# Fitting a nanobody to a DUF1858 protein

How can a binder cover oily side chains while also satisfying charged ones that give up water on contact? The target, a DUF1858 domain-containing protein from Anaerolineae, poses this problem on a largely helical surface where nonpolar residues lie among aspartates. All structures and binding effects here are computed rather than measured, and may be mistaken.

Target sequence: MNMDPILRSNWTVSDVMSNYPETIPYFLKLKTSCAGCYLARFCTLEDVARVYELLLQDLLGDLDVVVRSSRK

Starting nanobody: QVQLQESGGGLVQAGGSLRLSCAASGTISSINLMGWYRQAPGKERELVASILRIGLPTYADSVKGRFTISRDNAKNTVYLQMNSLKPEDTAVYYCAVIRVDYSGGPSYYEYWGQGTQVTVSS

Co-folded model of the target and the binder:
Amino acid sequence: MNMDPILRSNWTVSDVMSNYPETIPYFLKLKTSCAGCYLARFCTLEDVARVYELLLQDLLGDLDVVVRSSRK
Amino acid sequence: QVQLQESGGGLVQAGGSLRLSCAASGTISSINLMGWYRQAPGKERELVASILRIGLPTYADSVKGRFTISRDNAKNTVYLQMNSLKPEDTAVYYCAVIRVDYSGGPSYYEYWGQGTQVTVSS
Repeated sequence: MNMDPILRSNWTVSDVMSNYPETIPYFLKLKTSCAGCYLARFCTLEDVARVYELLLQDLLGDLDVVVRSSRK
Repeated sequence: QVQLQESGGGLVQAGGSLRLSCAASGTISSINLMGWYRQAPGKERELVASILRIGLPTYADSVKGRFTISRDNAKNTVYLQMNSLKPEDTAVYYCAVIRVDYSGGPSYYEYWGQGTQVTVSS
């Protein structure tokens, strides 16, 4: 089923965590390089995908699942 | 379309162990979440454990410390190692997977296995 987007690829990690705190463990699992690196506050989801060599669509899908499964 | 093949269920004595497996096949791109749900007679289906692509697991409180979920992304297979089994763990265990396709906006695809019986005798 098609769903309305709840995430944008140009949001920063800070934006995502602030709007959806349930995503915090996900970013911690990624070894928190964005949280611990110089640009963590300004890293977009596109940057995270590039740095961690993830497909952007997979990253967005993972975060979407985290958010939607937490809110039932 | 995705097909799920579950294995590893059966009858075991209390205190024993079982290992469930569920392999996803078919037209598969990346699977975001894989997991196990269970349903005992007269009860609602409940999450047992799930695991995201990056290896981040979630467990029901009733199974923490006894069950371990893992996945092999190369084989699109999820495993549930069930130790220290109790009669209360008796249920039909269902494999479930979620794939989210973001290429045109999010589309959710949810697939369920047929279930495998786990019976723990006292």

Numbering is sequential along each chain, not by an antibody scheme. Mutations are always in the binder, and each step is compared with the reference, the best design so far.

## Step 1: V100F

Problem: V100, in the CDR3 loop, rests on target G61. Would one expect weaker predicted binding with V100F?

Solution: Yes, weaker binding is predicted. The ring adds target M3, D64, V65 and R68, but binder P106 and Y108 lose contacts, suggesting crowding. The reference stays.

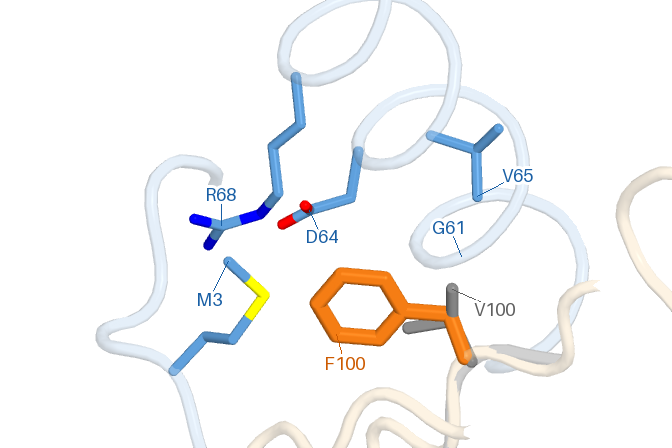
V100F near target M3, G61, D64, V65 and R68, with the old side chain gray, the new one orange and target residues blue. Each close-up shows one of several predicted models, with close polar atoms joined by dashes; a bond that most other predictions lack is treated as absent in the text.

## Step 2: L52R, Y102H, Y108E

Problem: L52 (CDR2) touches target Y26 and V66, while Y102 and Y108 (CDR3) hydrogen-bond to target D64. Say we introduce L52R, Y102H and Y108E. Gain, loss, or no real change?

Solution: A large predicted loss, with no reliable pose. Placing charges against nonpolar surface or beside D64 may be costly. The reference stays.

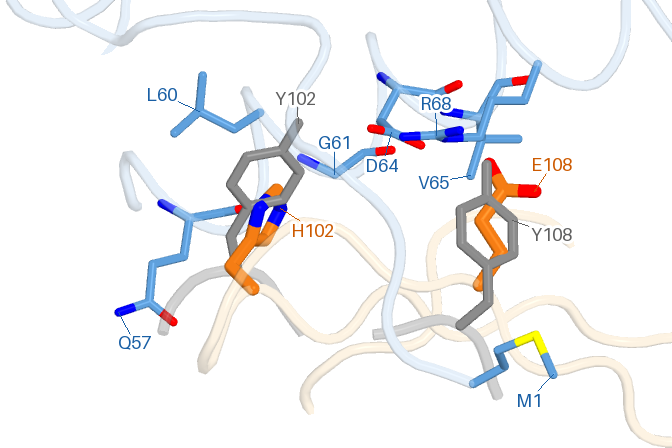
Y108E and Y102H, laid onto the earlier design's pose, near target Q57, D64 and R68.

## Step 3: R53T, P106V, S107T

Problem: R53 (CDR2) forms salt bridges with target D58 and D62. In CDR3, P106 lies along target M3 to P5, and S107 hydrogen-bonds to target N2. Would R53T, P106V and S107T hurt predicted binding?

Solution: No, they are expected to help, and all three enter the reference. T53 hydrogen-bonds to D62, V106 adds a backbone bond to N2, and T107 makes little contact. Short hydrogen bonds may serve better than a flexible arginine, though no mutation is isolated.

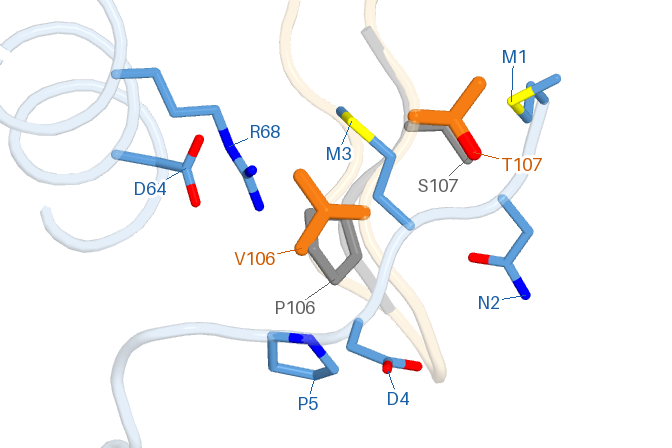
P106V and S107T beside target M1 to P5.

## Step 4: N32K

Problem: N32 (CDR1) sits on target G61 and hydrogen-bonds to target D62 and the D58 backbone. Does N32K sacrifice predicted binding strength?

Solution: Yes, predicted strength falls sharply, and no convincing pose emerges. Despite its complementary charge, lysine probably cannot reproduce the compact amide's bonds. The reference stays.

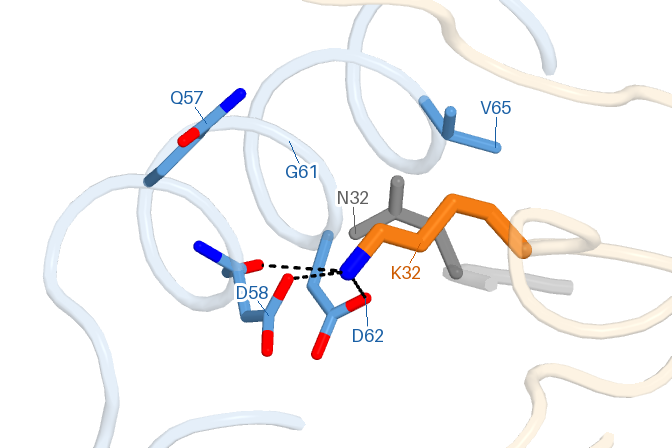
N32K near target D58, G61 and D62.

## Step 5: N32D, G104P, Y108W

Problem: N32 bonds to target D58 and D62. G104 (CDR3) has no steady contact, and Y108 covers target M3, D64, V65 and R68. Suppose N32D, G104P and Y108W were present. Would this be modelled as a poorer binder?

Solution: Yes, a far poorer one is predicted. W108 keeps similar packing and P104 grazes target N2, but D32 sits near both aspartates, making repulsion a likely contributor. The reference stays.

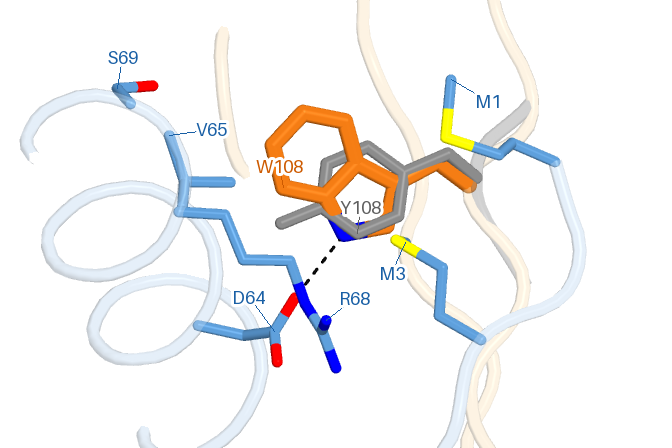
Y108W near target M3, D64, V65 and R68.

## Step 6: I54L

Problem: I54 (CDR2) nestles against target Y26, K29, L30 and L54. Would one expect weaker predicted binding with I54L?

Solution: Yes, weaker binding is predicted. The leucine gains a backbone bond to target D62 but misses target L54, so isoleucine's branching may fit better. The reference stays.

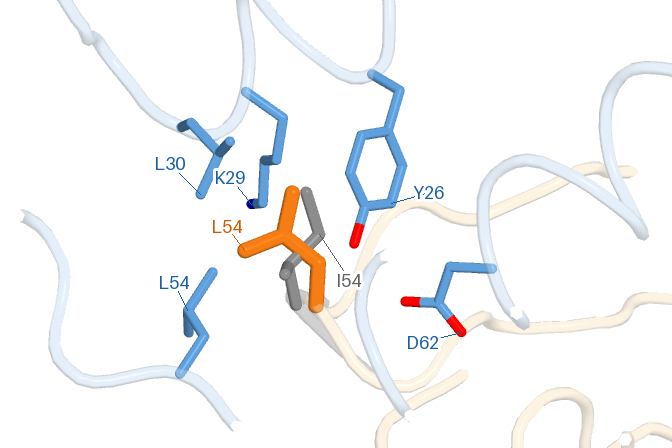
I54L near target Y26, K29, L30 and L54.

## Step 7: N32H, T107F

Problem: N32 bonds to target D58 and D62, while T107 brushes target M1 and N2. Say we make N32H and T107F. Gain, loss, or no real change?

Solution: A large predicted loss, without a dependable pose. Histidine, like lysine, may not fit the asparagine's place, although F107 could contribute. The reference stays.

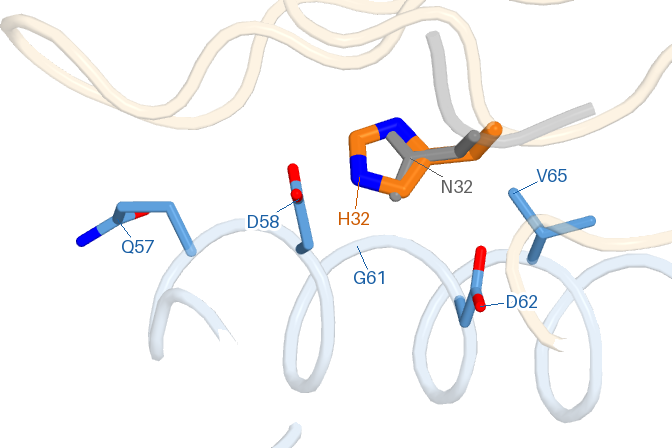
N32H near target D58, G61 and D62.

## Step 8: L56Y, D101L

Problem: L56 (CDR2) touches target Y26 and K29, and D101 (CDR3) grazes target Q57. Would L56Y and D101L hurt predicted binding?

Solution: No, they are predicted to help, and both enter the reference. Y56 also reaches target P25, while L101 still only grazes Q57. Broader packing or removing a negative charge near an acidic helix could be responsible.

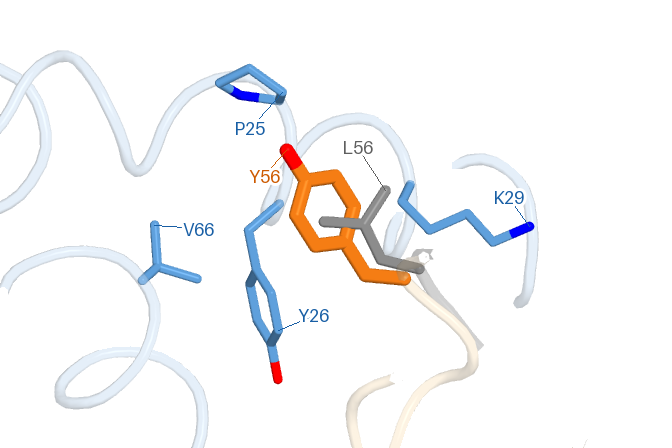
L56Y near target P25, Y26 and K29.

## Step 9: T53N, Y56F, G104M

Problem: T53 engages target D58 and D62, Y56 covers target P25, Y26 and K29, and G104 skims target P5. Do T53N, Y56F and G104M sacrifice predicted binding strength?

Solution: Yes, predicted strength drops greatly. N53 loses the bonds to D62, F56 trades Y26 and K29 for target V66, and M104 adds little. CDR2 appears to loosen. The reference stays.

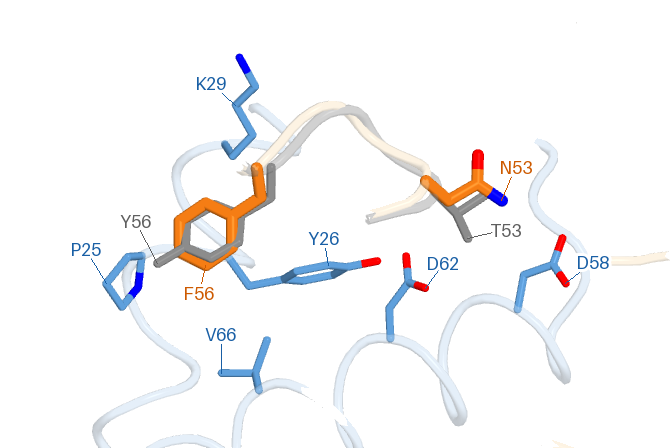
Y56F and T53N near target P25, Y26, D58 and D62.

## Step 10: L52I, V100S, G104Y

Problem: L52 contacts target Y26, D62 and V65, V100 meets target G61, and G104 skims target P5. Suppose L52I, V100S and G104Y were present. Would this be modelled as a poorer binder?

Solution: Yes, much poorer in the prediction. S100 bonds to target D64 and Y104 adds little, but I52 misses V65 and binder Y56 leaves Y26. The lost packing probably outweighs the new bond. The reference stays.

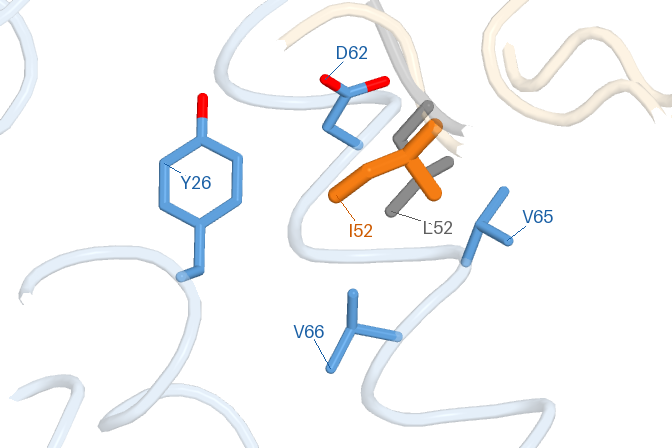
L52I near target Y26, D62 and V65.

## Step 11: L52F, Y102N

Problem: L52 lies between target Y26 and V65. Y102 packs against target P5, L7 and L60 and bonds to target Q57 and D64. Would one expect weaker predicted binding with L52F and Y102N?

Solution: Yes, much weaker binding is predicted. F52 adds target V66, but N102 hardly reaches the target, and binder L33 and T53 lose contacts. Vacating the tyrosine's site is a plausible cause. The reference stays.

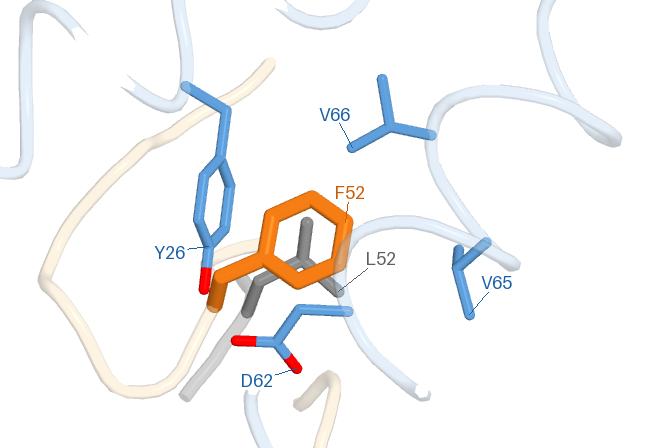
L52F near target Y26, D62, V65 and V66.

## Step 12: T53F, I54R, T107G

Problem: T53 bonds to target D62, I54 sits against target Y26 and L30, and T107 brushes target N2. Say we introduce T53F, I54R and T107G. Gain, loss, or no real change?

Solution: A large predicted loss, with no trustworthy pose. A ring facing aspartates and a charge facing leucines both look mismatched. The reference stays.

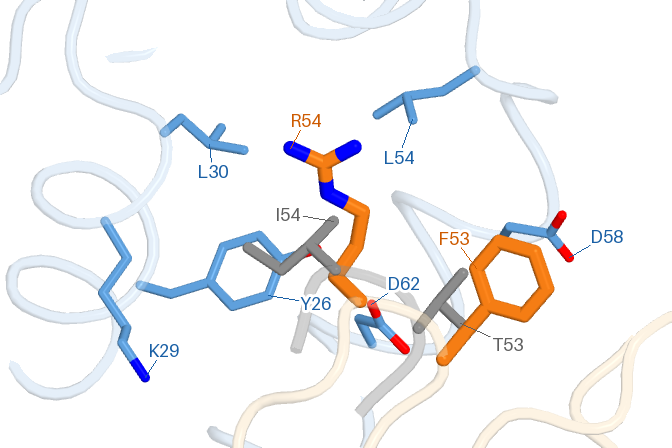
I54R and T53F near target Y26, L30, D58 and D62.

## Step 13: L33R, L52I, Y102G

Problem: L33 (CDR1) and L52 both touch target V65, while Y102 spans target P5, L7, L60 and D64. Would L33R, L52I and Y102G hurt predicted binding?

Solution: Yes, they are predicted to hurt badly, leaving the pose uncertain. Deleting the ring and putting a charge beside V65 probably both cost nonpolar contact. The reference stays.

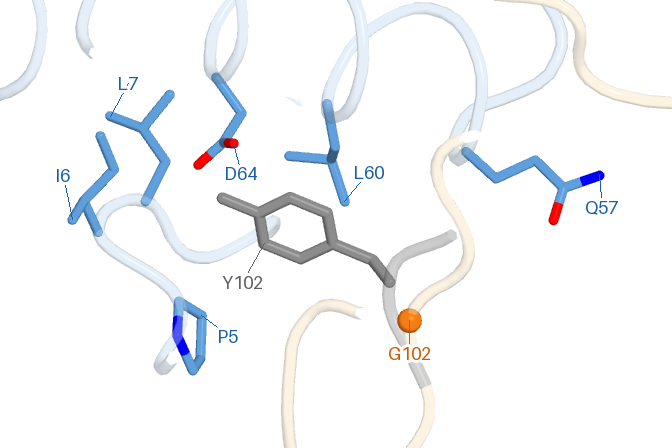
Y102G near target P5, L7, L60 and D64.

## Step 14: S30A, Y56R, Y102W

Problem: S30 (CDR1) bonds to target D58, Y56 covers target P25, Y26 and K29, and Y102 bonds to target D64. Do S30A, Y56R and Y102W sacrifice predicted binding strength?

Solution: Yes, a great deal is predicted to be lost. A30 and W102 drop their hydrogen bonds, and R56 leaves K29. The missing hydroxyls may matter. The reference stays.

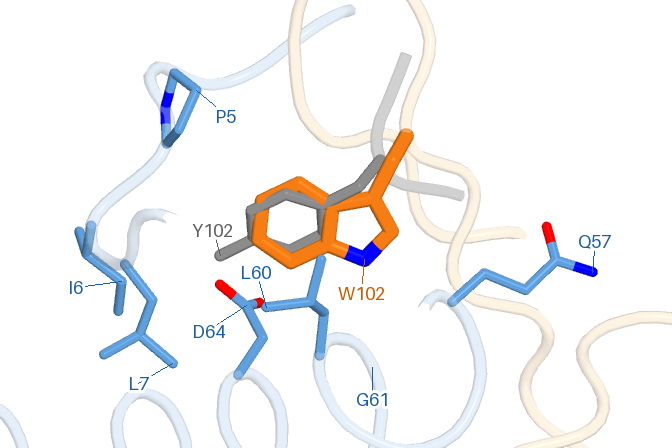
Y102W near target P5, L7, L60 and D64.

## Step 15: Y108R

Problem: Y108 packs on target M3, D64, V65 and R68, with hydrogen bonds to target M1, D64 and V65. Suppose Y108R were present. Would this be modelled as a poorer binder?

Solution: No, a better one is predicted, and R108 enters the reference. It keeps only the M1 backbone bond and M3 packing, which does not explain the gain. CDR3 may settle better: binder V100 now meets D64, L101 packs on target Q57, and Y102 bonds to the target's I6 backbone.

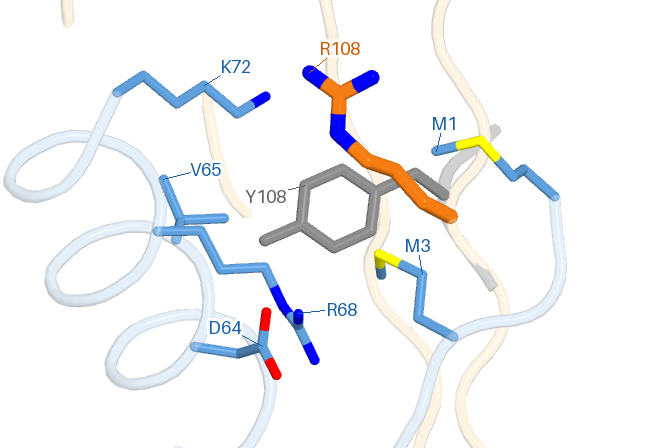
Y108R near target M1, M3, D64 and R68.

## Step 16: T53W, I54T, I98L

Problem: T53 bonds to target D62, I54 packs on target Y26, K29, L30 and L54, and I98 (CDR3) grazes target V65. Would one expect weaker predicted binding with T53W, I54T and I98L?

Solution: Yes, far weaker binding is predicted. W53 bonds to target D58 and T54 to Y26 and D62, while L98 changes little. Burying a polar threonine may be costly, but the contacts offer no clear explanation. The reference stays.

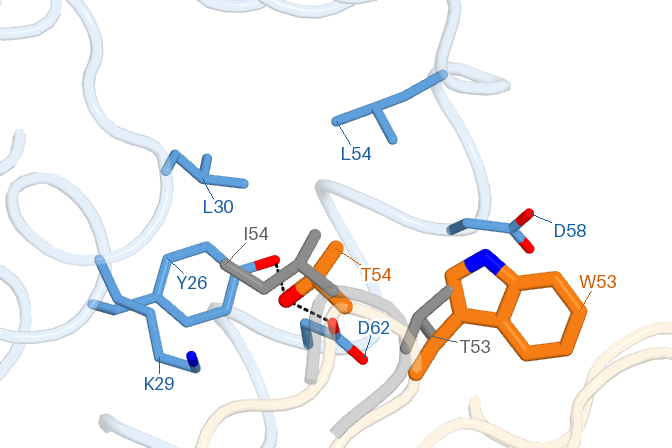
I54T and T53W near target Y26, L30, D58 and D62.

## Step 17: S30W, L52G, V106I

Problem: S30 bonds to target D58, L52 contacts target Y26, D62 and V65, and V106 rests on target M3 and P5. Say we make S30W, L52G and V106I. Gain, loss, or no real change?

Solution: A large predicted loss. W30 reaches D62 and I106 adds target D4, but G52 makes no lasting contact, probably leaving a cavity. The reference stays.

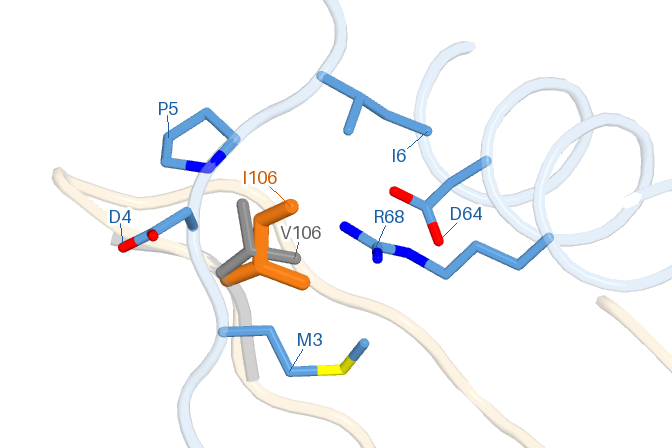
V106I near target M3, D4 and P5.

## The resulting design

The best design comes from step 15 and carries R53T, L56Y, D101L, P106V, S107T and Y108R. It is predicted to bind far better than the start, with a confidently modelled interface.

Final nanobody: QVQLQESGGGLVQAGGSLRLSCAASGTISSINLMGWYRQAPGKERELVASILTIGYPTYADSVKGRFTISRDNAKNTVYLQMNSLKPEDTAVYYCAVIRVLYSGGVTRYEYWGQGTQVTVSS

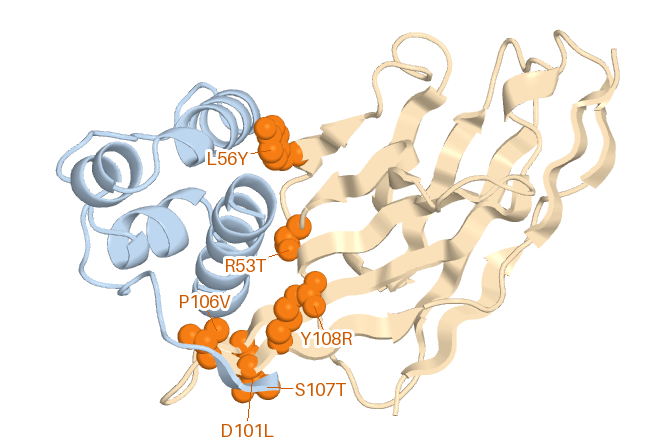
The final complex, with the target pale blue, the binder pale orange and side chains that differ from the start as orange spheres.

## What this target wants

The predictions favor small, neutral hydrogen-bonding residues at binder positions 30, 32 and 53, facing target D58 and D62. Beside them, they favor well-fitted nonpolar packing: leucines at 33 and 52 against target V65, isoleucine at 54 against target Y26 and L30, and tyrosine at 56 over target P25.

In CDR3, they favor a compact valine at 100 over target G61, and tyrosine at 102 to cover target L7 and L60 while bonding to D64. Binder V106 and R108 pair their backbones with the target's N-terminus, and arginine is preferred to tyrosine at 108.

The changes to avoid are charges at 32, a bulky ring at 100, and even a leucine swap at 54. Replacing L52 or Y102 also looks unfavorable, though that evidence comes only from combined mutations. Extra contacts alone do not ensure better predicted binding.